The target is an HD-GYP domain-containing protein from Sporolactobacillus.

Target sequence: MVKTAELRPGCVLRKDVYAKSTKPLMKADTVLDAMHLEFLKAFLIDTVDVDRVNTPHPALAGQSEKSNRERQIPVSAQGTPQARISPFVLRYRQSVNDAQRFFQQWQSGGRVSIGAFRSAMLPLMHQLLARPAHLRDLLLQRVRKTSIAERSVQLGLITAFFARKLRLTDGDCVQLGLAGMLCDCGLAKLPPSLLRQERLSEHDLMLYKRHVIDSYKMLKGMATLKQETLVAIIQHHEREDGSGYPLNLKSTQLSPNGKILALCAHFRSQFETVSPERFITALDRFKRSSYGWFSRHYLDQLCDALMDLLVGMKVQLSDGRSGEITFIPVKDPTRPLIRCSDQQVFVFEPDGPVTIKRLE

Starting minibinder sequence: MTKEDEKELKELKDKILNRKITKSDLKRFIELAEEYDNDEIDLLLAQMMYYIDEYKKKLGFDDDDDDDDFEKLKELFKRR

Modelled complex:
Amino acid sequence: MVKTAELRPGCVLRKDVYAKSTKPLMKADTVLDAMHLEFLKAFLIDTVDVDRVNTPHPALAGQSEKSNRERQIPVSAQGTPQARISPFVLRYRQSVNDAQRFFQQWQSGGRVSIGAFRSAMLPLMHQLLARPAHLRDLLLQRVRKTSIAERSVQLGLITAFFARKLRLTDGDCVQLGLAGMLCDCGLAKLPPSLLRQERLSEHDLMLYKRHVIDSYKMLKGMATLKQETLVAIIQHHEREDGSGYPLNLKSTQLSPNGKILALCAHFRSQFETVSPERFITALDRFKRSSYGWFSRHYLDQLCDALMDLLVGMKVQLSDGRSGEITFIPVKDPTRPLIRCSDQQVFVFEPDGPVTIKRLE
Amino acid sequence: MTKEDEKELKELKDKILNRKITKSDLKRFIELAEEYDNDEIDLLLAQMMYYIDEYKKKLGFDDDDDDDDFEKLKELFKRR
């Protein structure tokens, strides 16, 4: 048992965590993020059982603003040629900048301009849908601090990517992508001090949860957002066992798009502090810890789609071998086949003694 | 909101979300929605408007009375 005050993002729960319900607040094998830590504090959970106390490494684990800024700035000045930045990554950076300006306008009381928002985001979303492999460039980036606006753009891209894996129409993929980009716009109504990663009282946690209804109210009546899209936004914090919010919905009460968005939102949150070399092991834990919260079918398909992005990537293994990810098994996607440089085929085991040191 | 009305809303919530409301349940929900400014009622309205054609079909419409209730529901949704 580890005191909640000593936890850092990246710790992994060994046991379900309960509050005042017979249903868990958080399931075993959840990788704690900053919001999970605030929920533990808000529900007055003093200690939790974690597999390993993830001692923070400021250089590795989404480090302080000063440390992160200093490391990034020197590299950008001389060593990063502009000609090597893909058009997708450039468009992504532009869309994130636009999303940050929109969020600031909403914080100042501005209304959502859905036409302006779509104009800023659709070129990026269309590039992703034309070549879904672009998502790999975003998912396998170095861990760093991100803004609410950037996290919302990421969520929209993940959700559109997954909708395409599910073979939804291009229109449905755009609607779900916009849902992901807009579902947290209600956070703009909250005091900035609450949005910082500090202790949340029970009252502040309830205020935080209002972002769902506030997002809905800000978006209601927009001509290009379908009602099913707005319902998905309402549902993006629901869990299929009824432990979510705001309506405590169960599996049969969630819309298909709500199930999709809630799963993608949870994935994005869980992977905020996951480095590229830990991606496969983290995804295996994510699947196991998400049992009962999301559709098993959607979990399997998301994990398969995400692992498929890694085919062809090079690995450096902890036992000194180098190899390439060549095949993703249908039934166990987080146990990929790796062809080593000696041409032997090795099945990677997430819980095994051999780990990945670099994934390129 | 009174404790009695909270209990009734909770029961109506289950029926709404499982798409099992009766005509009297709909009338009662409309009464609660007219009386209370409540976030949960706003969210339930959004769910009902998404499924409105399904509700009309399941309730086995009588055009005169049912149309009036659904028009009131639509007006509540627009206003809230």

All structures and binding changes here are computational predictions, not experimental observations.

Problem: The binder's Leu17, in helix 1, rests against the target's Leu249 and Gln253. Does changing leucine 17 to glutamate sacrifice binding strength?

Solution: Yes, predicted strength falls sharply, so the starting design remains the parent sequence. Glu17 touches the same residues, which suggests that the cost lies in placing a negative charge beside the target's nonpolar Leu249.

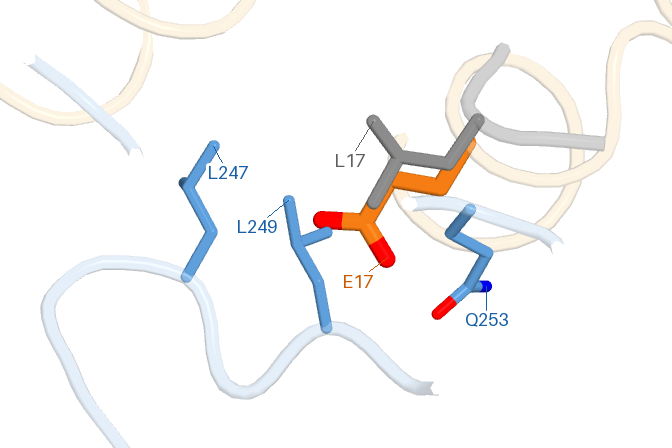
Leucine 17 to glutamate, with the old side chain in gray, the new one in orange, and the target's Leu247, Leu249 and Gln253 in blue. Dashes in these pictures mark polar contacts in a single prediction; the description keeps to bonds found in a majority of the models.

Problem: Arg80, in the binder's terminal loop, only grazes the target's Lys220. Should arginine 80 to isoleucine be avoided?

Solution: Yes, predicted binding drops far below that of the parent sequence. Ile80 brushes the target's Tyr216 and Lys220. Elsewhere, the binder's Ala46 loses a backbone hydrogen bond to target Gln227, and its Phe77 loses both packing and a backbone hydrogen bond with Lys220. The replacement may unsettle the way the binder sits.

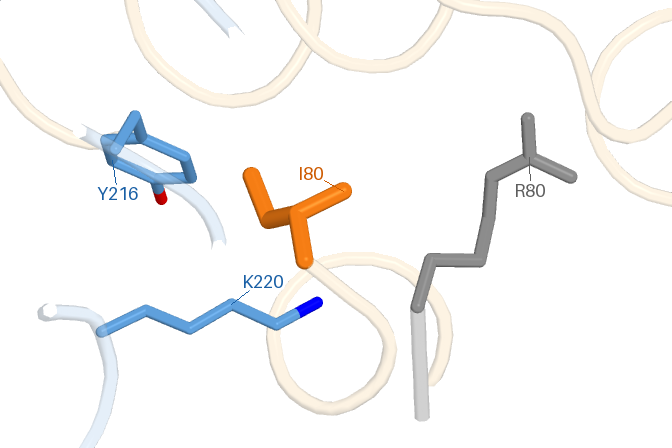
Arginine 80 to isoleucine near the target's Tyr216 and Lys220, with the old binder overlaid on the new pose.

Problem: Given that same light contact with target Lys220, does arginine 80 to tyrosine improve binding, or is it a liability?

Solution: It is a predicted liability. Tyr80 still only skims Lys220, while the binder's Phe77 loses its contacts there and its Arg79 gains a backbone hydrogen bond instead. This rearranged tail may be a poorer fit.

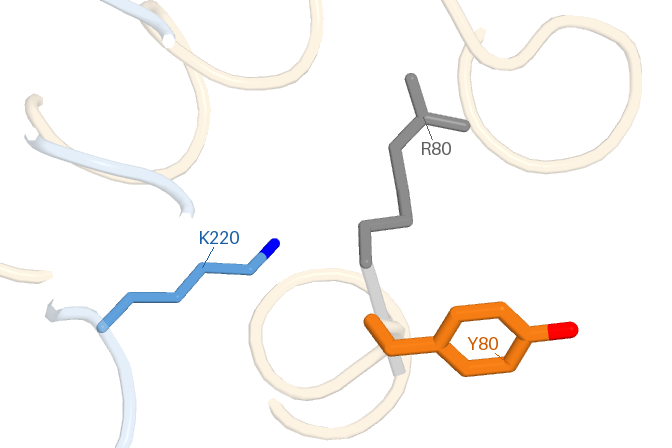
Arginine 80 to tyrosine near the target's Lys220, with the old binder superimposed on the new pose.

Problem: The binder's Leu44, in helix 3, makes marginal contact with the target's Leu247. Would leucine 44 to asparagine likely compromise the binder's hold?

Solution: Yes, the modelled hold is much weaker. Asn44 has no lasting contact with the target, and the salt bridge from binder Asp42 to target Lys217 disappears. Leucine may mainly support the binder's own fold, a job that suits the polar, less helix-friendly asparagine poorly.

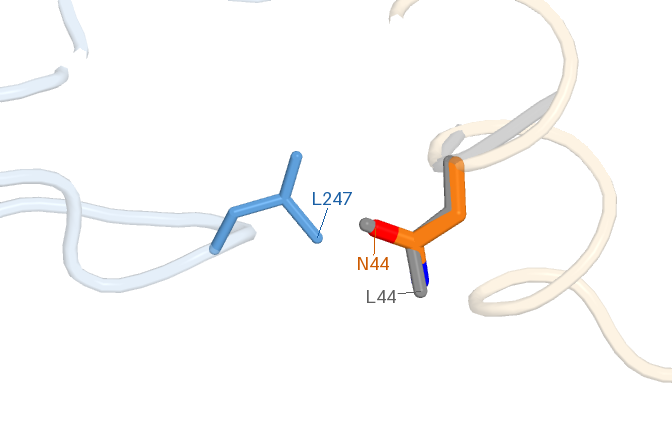
Leucine 44 to asparagine, shown with the target's Leu247.

Problem: The binder's Ala46, in helix 3, lies against the target's Tyr216 and forms a backbone hydrogen bond to its Gln227. Can you tell whether alanine 46 to leucine makes this a weaker binder?

Solution: Not weaker, just about equivalent in the prediction, so the parent sequence stays. Leu46 packs against the target's Tyr216, Gln227, Leu230, Val231 and Ile234, and binder Leu44 settles against target Leu247. However, the hydrogen bond to Gln227 goes, as do the binder's Asp42 salt bridge and Phe77 contacts. Gains and losses may cancel.

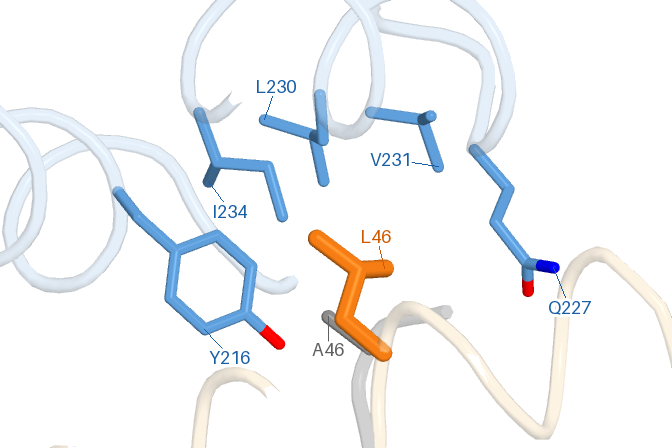
Alanine 46 to leucine among the target's Tyr216, Gln227, Leu230, Val231 and Ile234.

Problem: The binder's Leu43, in helix 3, sits on a nonpolar patch formed by the target's Ile213, Ile234, Pro246 and Leu247. Does leucine 43 to tyrosine sacrifice binding strength?

Solution: No, computed strength is roughly preserved, though the mutant is not adopted. Tyr43 keeps those partners, reaches target Val212 and hydrogen-bonds to the backbone of Ile213, while binder Phe77 stops packing against target Lys220. The patch seems to accommodate an aromatic ring without rewarding it.

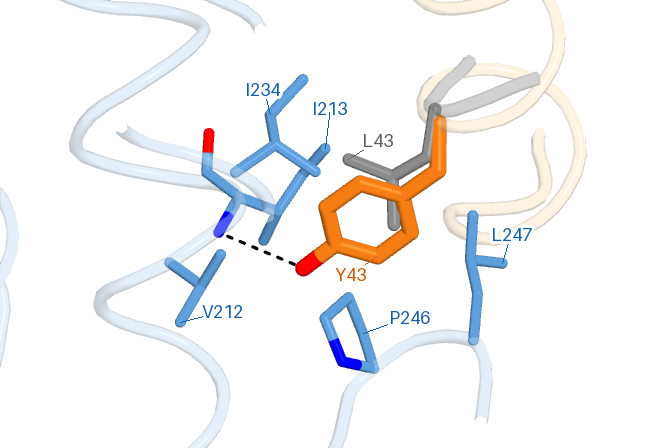
Leucine 43 to tyrosine with the target's Val212, Ile213, Ile234, Pro246 and Leu247.

Problem: The binder's Asp39, in helix 3, forms salt bridges with the target's Arg210 and Lys217 and touches its Ile213. Should aspartate 39 to glutamine be avoided?

Solution: Yes, binding is predicted to drop. Gln39 retains the Ile213 contact but neither salt bridge, and a neutral amide is probably a poor substitute for an acid between two positive side chains.

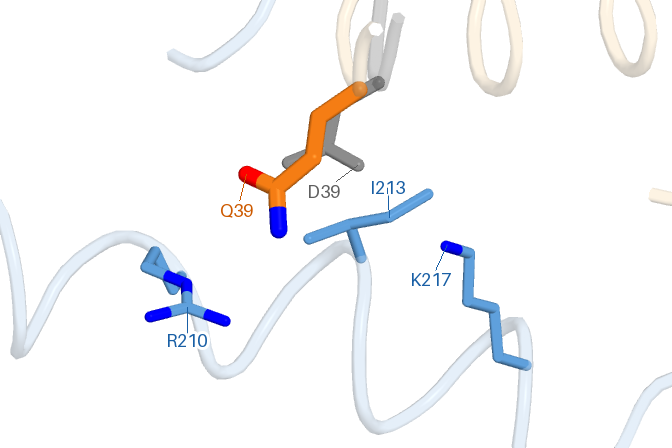
Aspartate 39 to glutamine beside the target's Arg210, Ile213 and Lys217.

Problem: The parent sequence still has Ala46 next to the target's Tyr216 and Gln227. Does alanine 46 to aspartate improve binding, or is it a liability?

Solution: It is predicted to be a severe liability. The mutant cannot be placed reliably on the target, so its contacts are unknown. A plausible cause is the cost of burying a charge against the largely nonpolar surface that leucine reaches from this position.

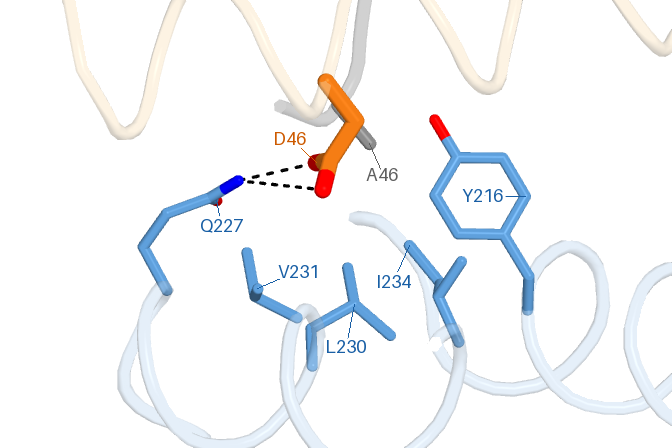
Alanine 46 to aspartate, shown with the target's Tyr216, Gln227, Leu230, Val231 and Ile234.

Problem: At the same site, facing target Tyr216 and Gln227, would alanine 46 to proline likely compromise the binder's hold?

Solution: Unlikely; the modelled hold stays about the same, and the parent sequence is retained. Pro46 keeps both of alanine's interactions and adds the target's Ile234, while binder Phe77 loses its packing against target Lys220. Proline often strains a helix, but its compact nonpolar ring may suit this surface well enough to compensate.

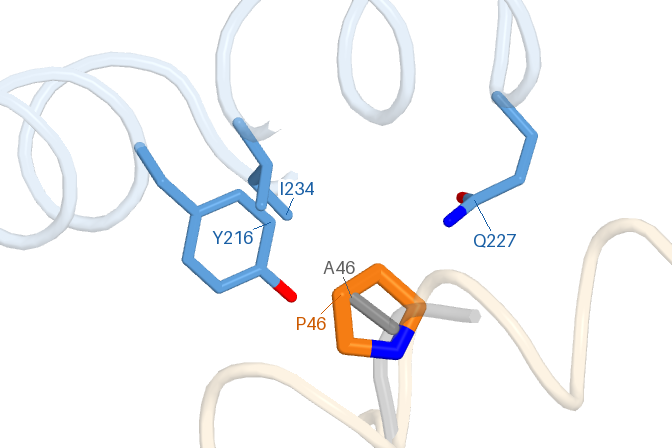
Alanine 46 to proline beside the target's Tyr216, Gln227 and Ile234.

Problem: The binder's Arg80 has only its glancing contact with target Lys220. Might arginine 80 to glutamine make this a weaker binder?

Solution: Yes, a weaker binder is predicted. Gln80 also just brushes Lys220. Binder Met49 gains contact with target Gln227, while the binder's Asp42 salt bridge and Phe77 packing are lost. Both losses also occur in neutral mutants, so the contacts do not fully explain the preference for arginine.

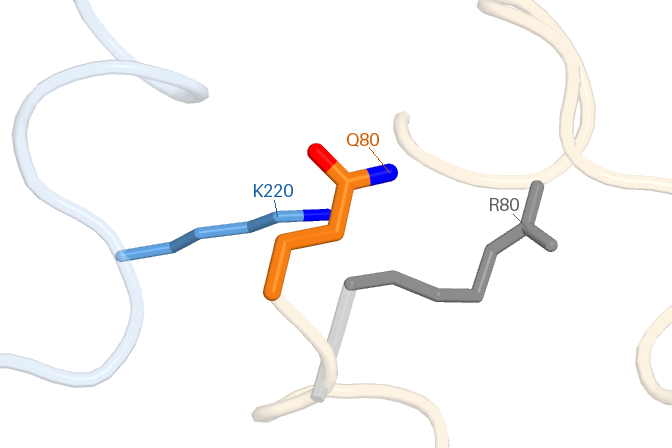
Arginine 80 to glutamine near the target's Lys220, with the old binder overlaid on the new pose.

Problem: Binder Asp39 pairs with the target's Arg210 and Lys217 and leans on its Ile213. Does aspartate 39 to leucine sacrifice binding strength?

Solution: Yes, a great deal of predicted strength is sacrificed, and no trustworthy bound arrangement emerges. Leucine's side chain offers neither a charge nor hydrogen bonds, which probably makes it an even poorer partner than glutamine for these basic residues.

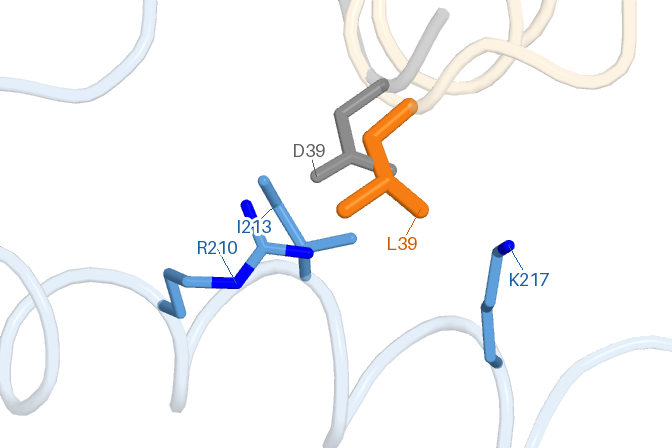
Aspartate 39 to leucine, shown with the target's Arg210, Ile213 and Lys217.

Problem: Consider again binder Asp39 and its target partners Arg210, Ile213 and Lys217. Should aspartate 39 to glutamate be avoided?

Solution: Not necessarily; it is predicted to be neutral, and the parent sequence stands. Glu39 keeps the salt bridges and the Ile213 contact. Binder Met49 gains target Gln227, and binder Asp42 loses its bridge to Lys217. Together, the replacements at position 39 suggest that negative charge matters more than length.

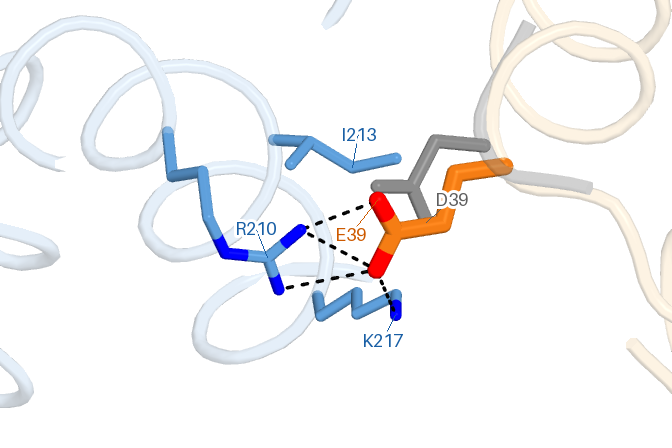
Aspartate 39 to glutamate next to the target's Arg210, Ile213 and Lys217.

Problem: The binder's Gln47, in helix 3, hydrogen-bonds to the target's Gln235. Does glutamine 47 to isoleucine improve binding, or is it a liability?

Solution: It improves predicted binding, and this mutant becomes the parent sequence. Ile47 gives up the hydrogen bond and only lightly touches the target's Val231 and Leu247. Such faint contacts hardly explain the gain, although a nonpolar side chain may be easier to shield from water between these neighbors than an amide.

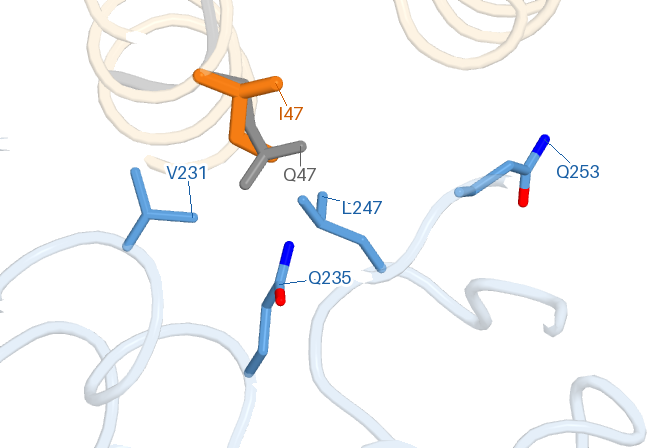
Glutamine 47 to isoleucine with the target's Val231, Gln235, Leu247 and Gln253.

Problem: In the parent sequence, now carrying Ile47, Leu17 rests against the target's Leu249 and Gln253. Would leucine 17 to threonine likely compromise the binder's hold?

Solution: Unlikely; the hold is predicted to tighten, and Thr17 joins Ile47 in the parent sequence. Threonine keeps both contacts and adds a hydrogen bond to Gln253. Binder Asp14 also bonds to Gln253, binder Asn18 shifts its hydrogen bond from Gln253 to target Thr252, and Ile47 now packs against target Val231. A small, uncharged polar residue seems to support this network without the charge penalty suspected for glutamate.

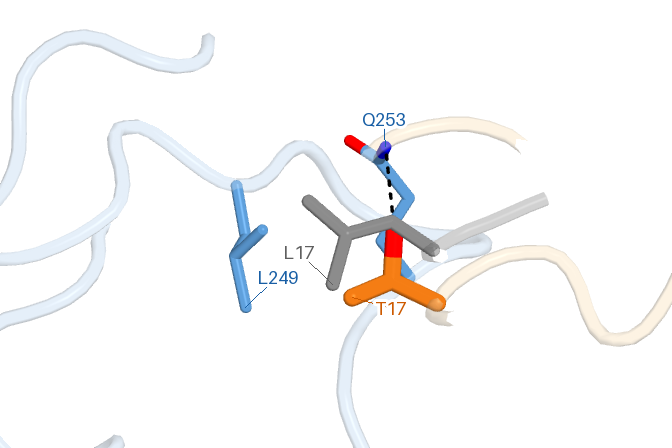
Leucine 17 to threonine beside the target's Leu249 and Gln253.

Problem: The binder's Tyr50, in helix 3, lies across the target's Gln227, Glu228, Val231 and Ser255. Can you tell whether tyrosine 50 to leucine makes this a weaker binder?

Solution: Not weaker, just comparable in computed binding, so the parent sequence keeps tyrosine. Leu50 misses Ser255 but retains the other partners, suggesting that the ring and hydroxyl are dispensable.

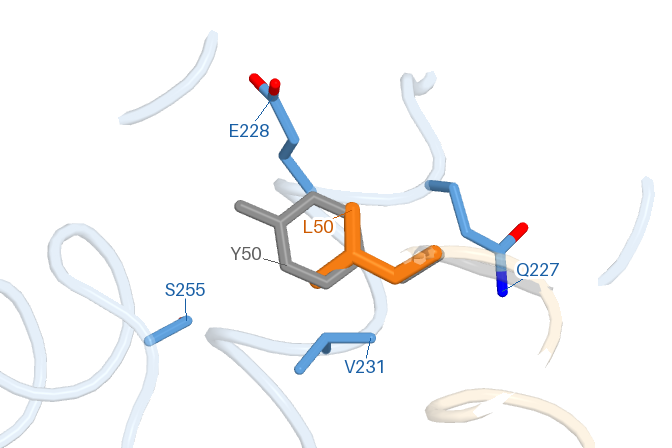
Tyrosine 50 to leucine with the target's Gln227, Glu228, Val231 and Ser255.

The best design overall combines glutamine 47 to isoleucine with leucine 17 to threonine. It is predicted to bind far better than the starting design, and its interface is modelled with confidence.

Final sequence: MTKEDEKELKELKDKITNRKITKSDLKRFIELAEEYDNDEIDLLLAIMMYYIDEYKKKLGFDDDDDDDDFEKLKELFKRR

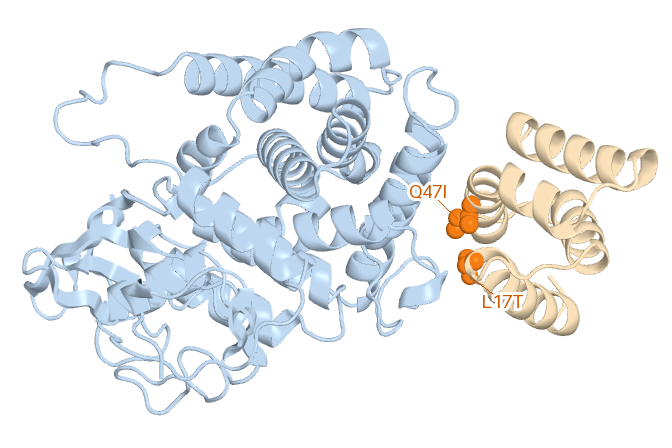
The whole final complex, with the target in pale blue, the binder in pale orange and the replaced side chains, Thr17 and Ile47, as orange spheres.

Against this target, the predictions favor a binder whose helix 3 presents an acid followed by a nonpolar face. Position 39 needs aspartate or glutamate for the target's Arg210 and Lys217. Leucine or tyrosine serves at 43 and 50, alanine, leucine or proline at 46, and isoleucine is preferred to glutamine at 47. Together these cover the surface around the target's Ile213, Tyr216, Val231, Ile234 and Leu247, where extra bulk at binder position 43 or 46 brings no predicted gain.

On helix 1, the predictions favor threonine at 17, working with Asp14 and Asn18 to hydrogen-bond to the target's Gln253 and Thr252. They also favor keeping the binder's Leu44 and Arg80 despite their sparse contacts; in the final design, Arg80 and Phe77 both form backbone hydrogen bonds to target Lys220. The replacements they disfavor are those that remove the charge at 39, put an acid at 17 or 46, put asparagine at 44, or exchange Arg80 for isoleucine, tyrosine or glutamine.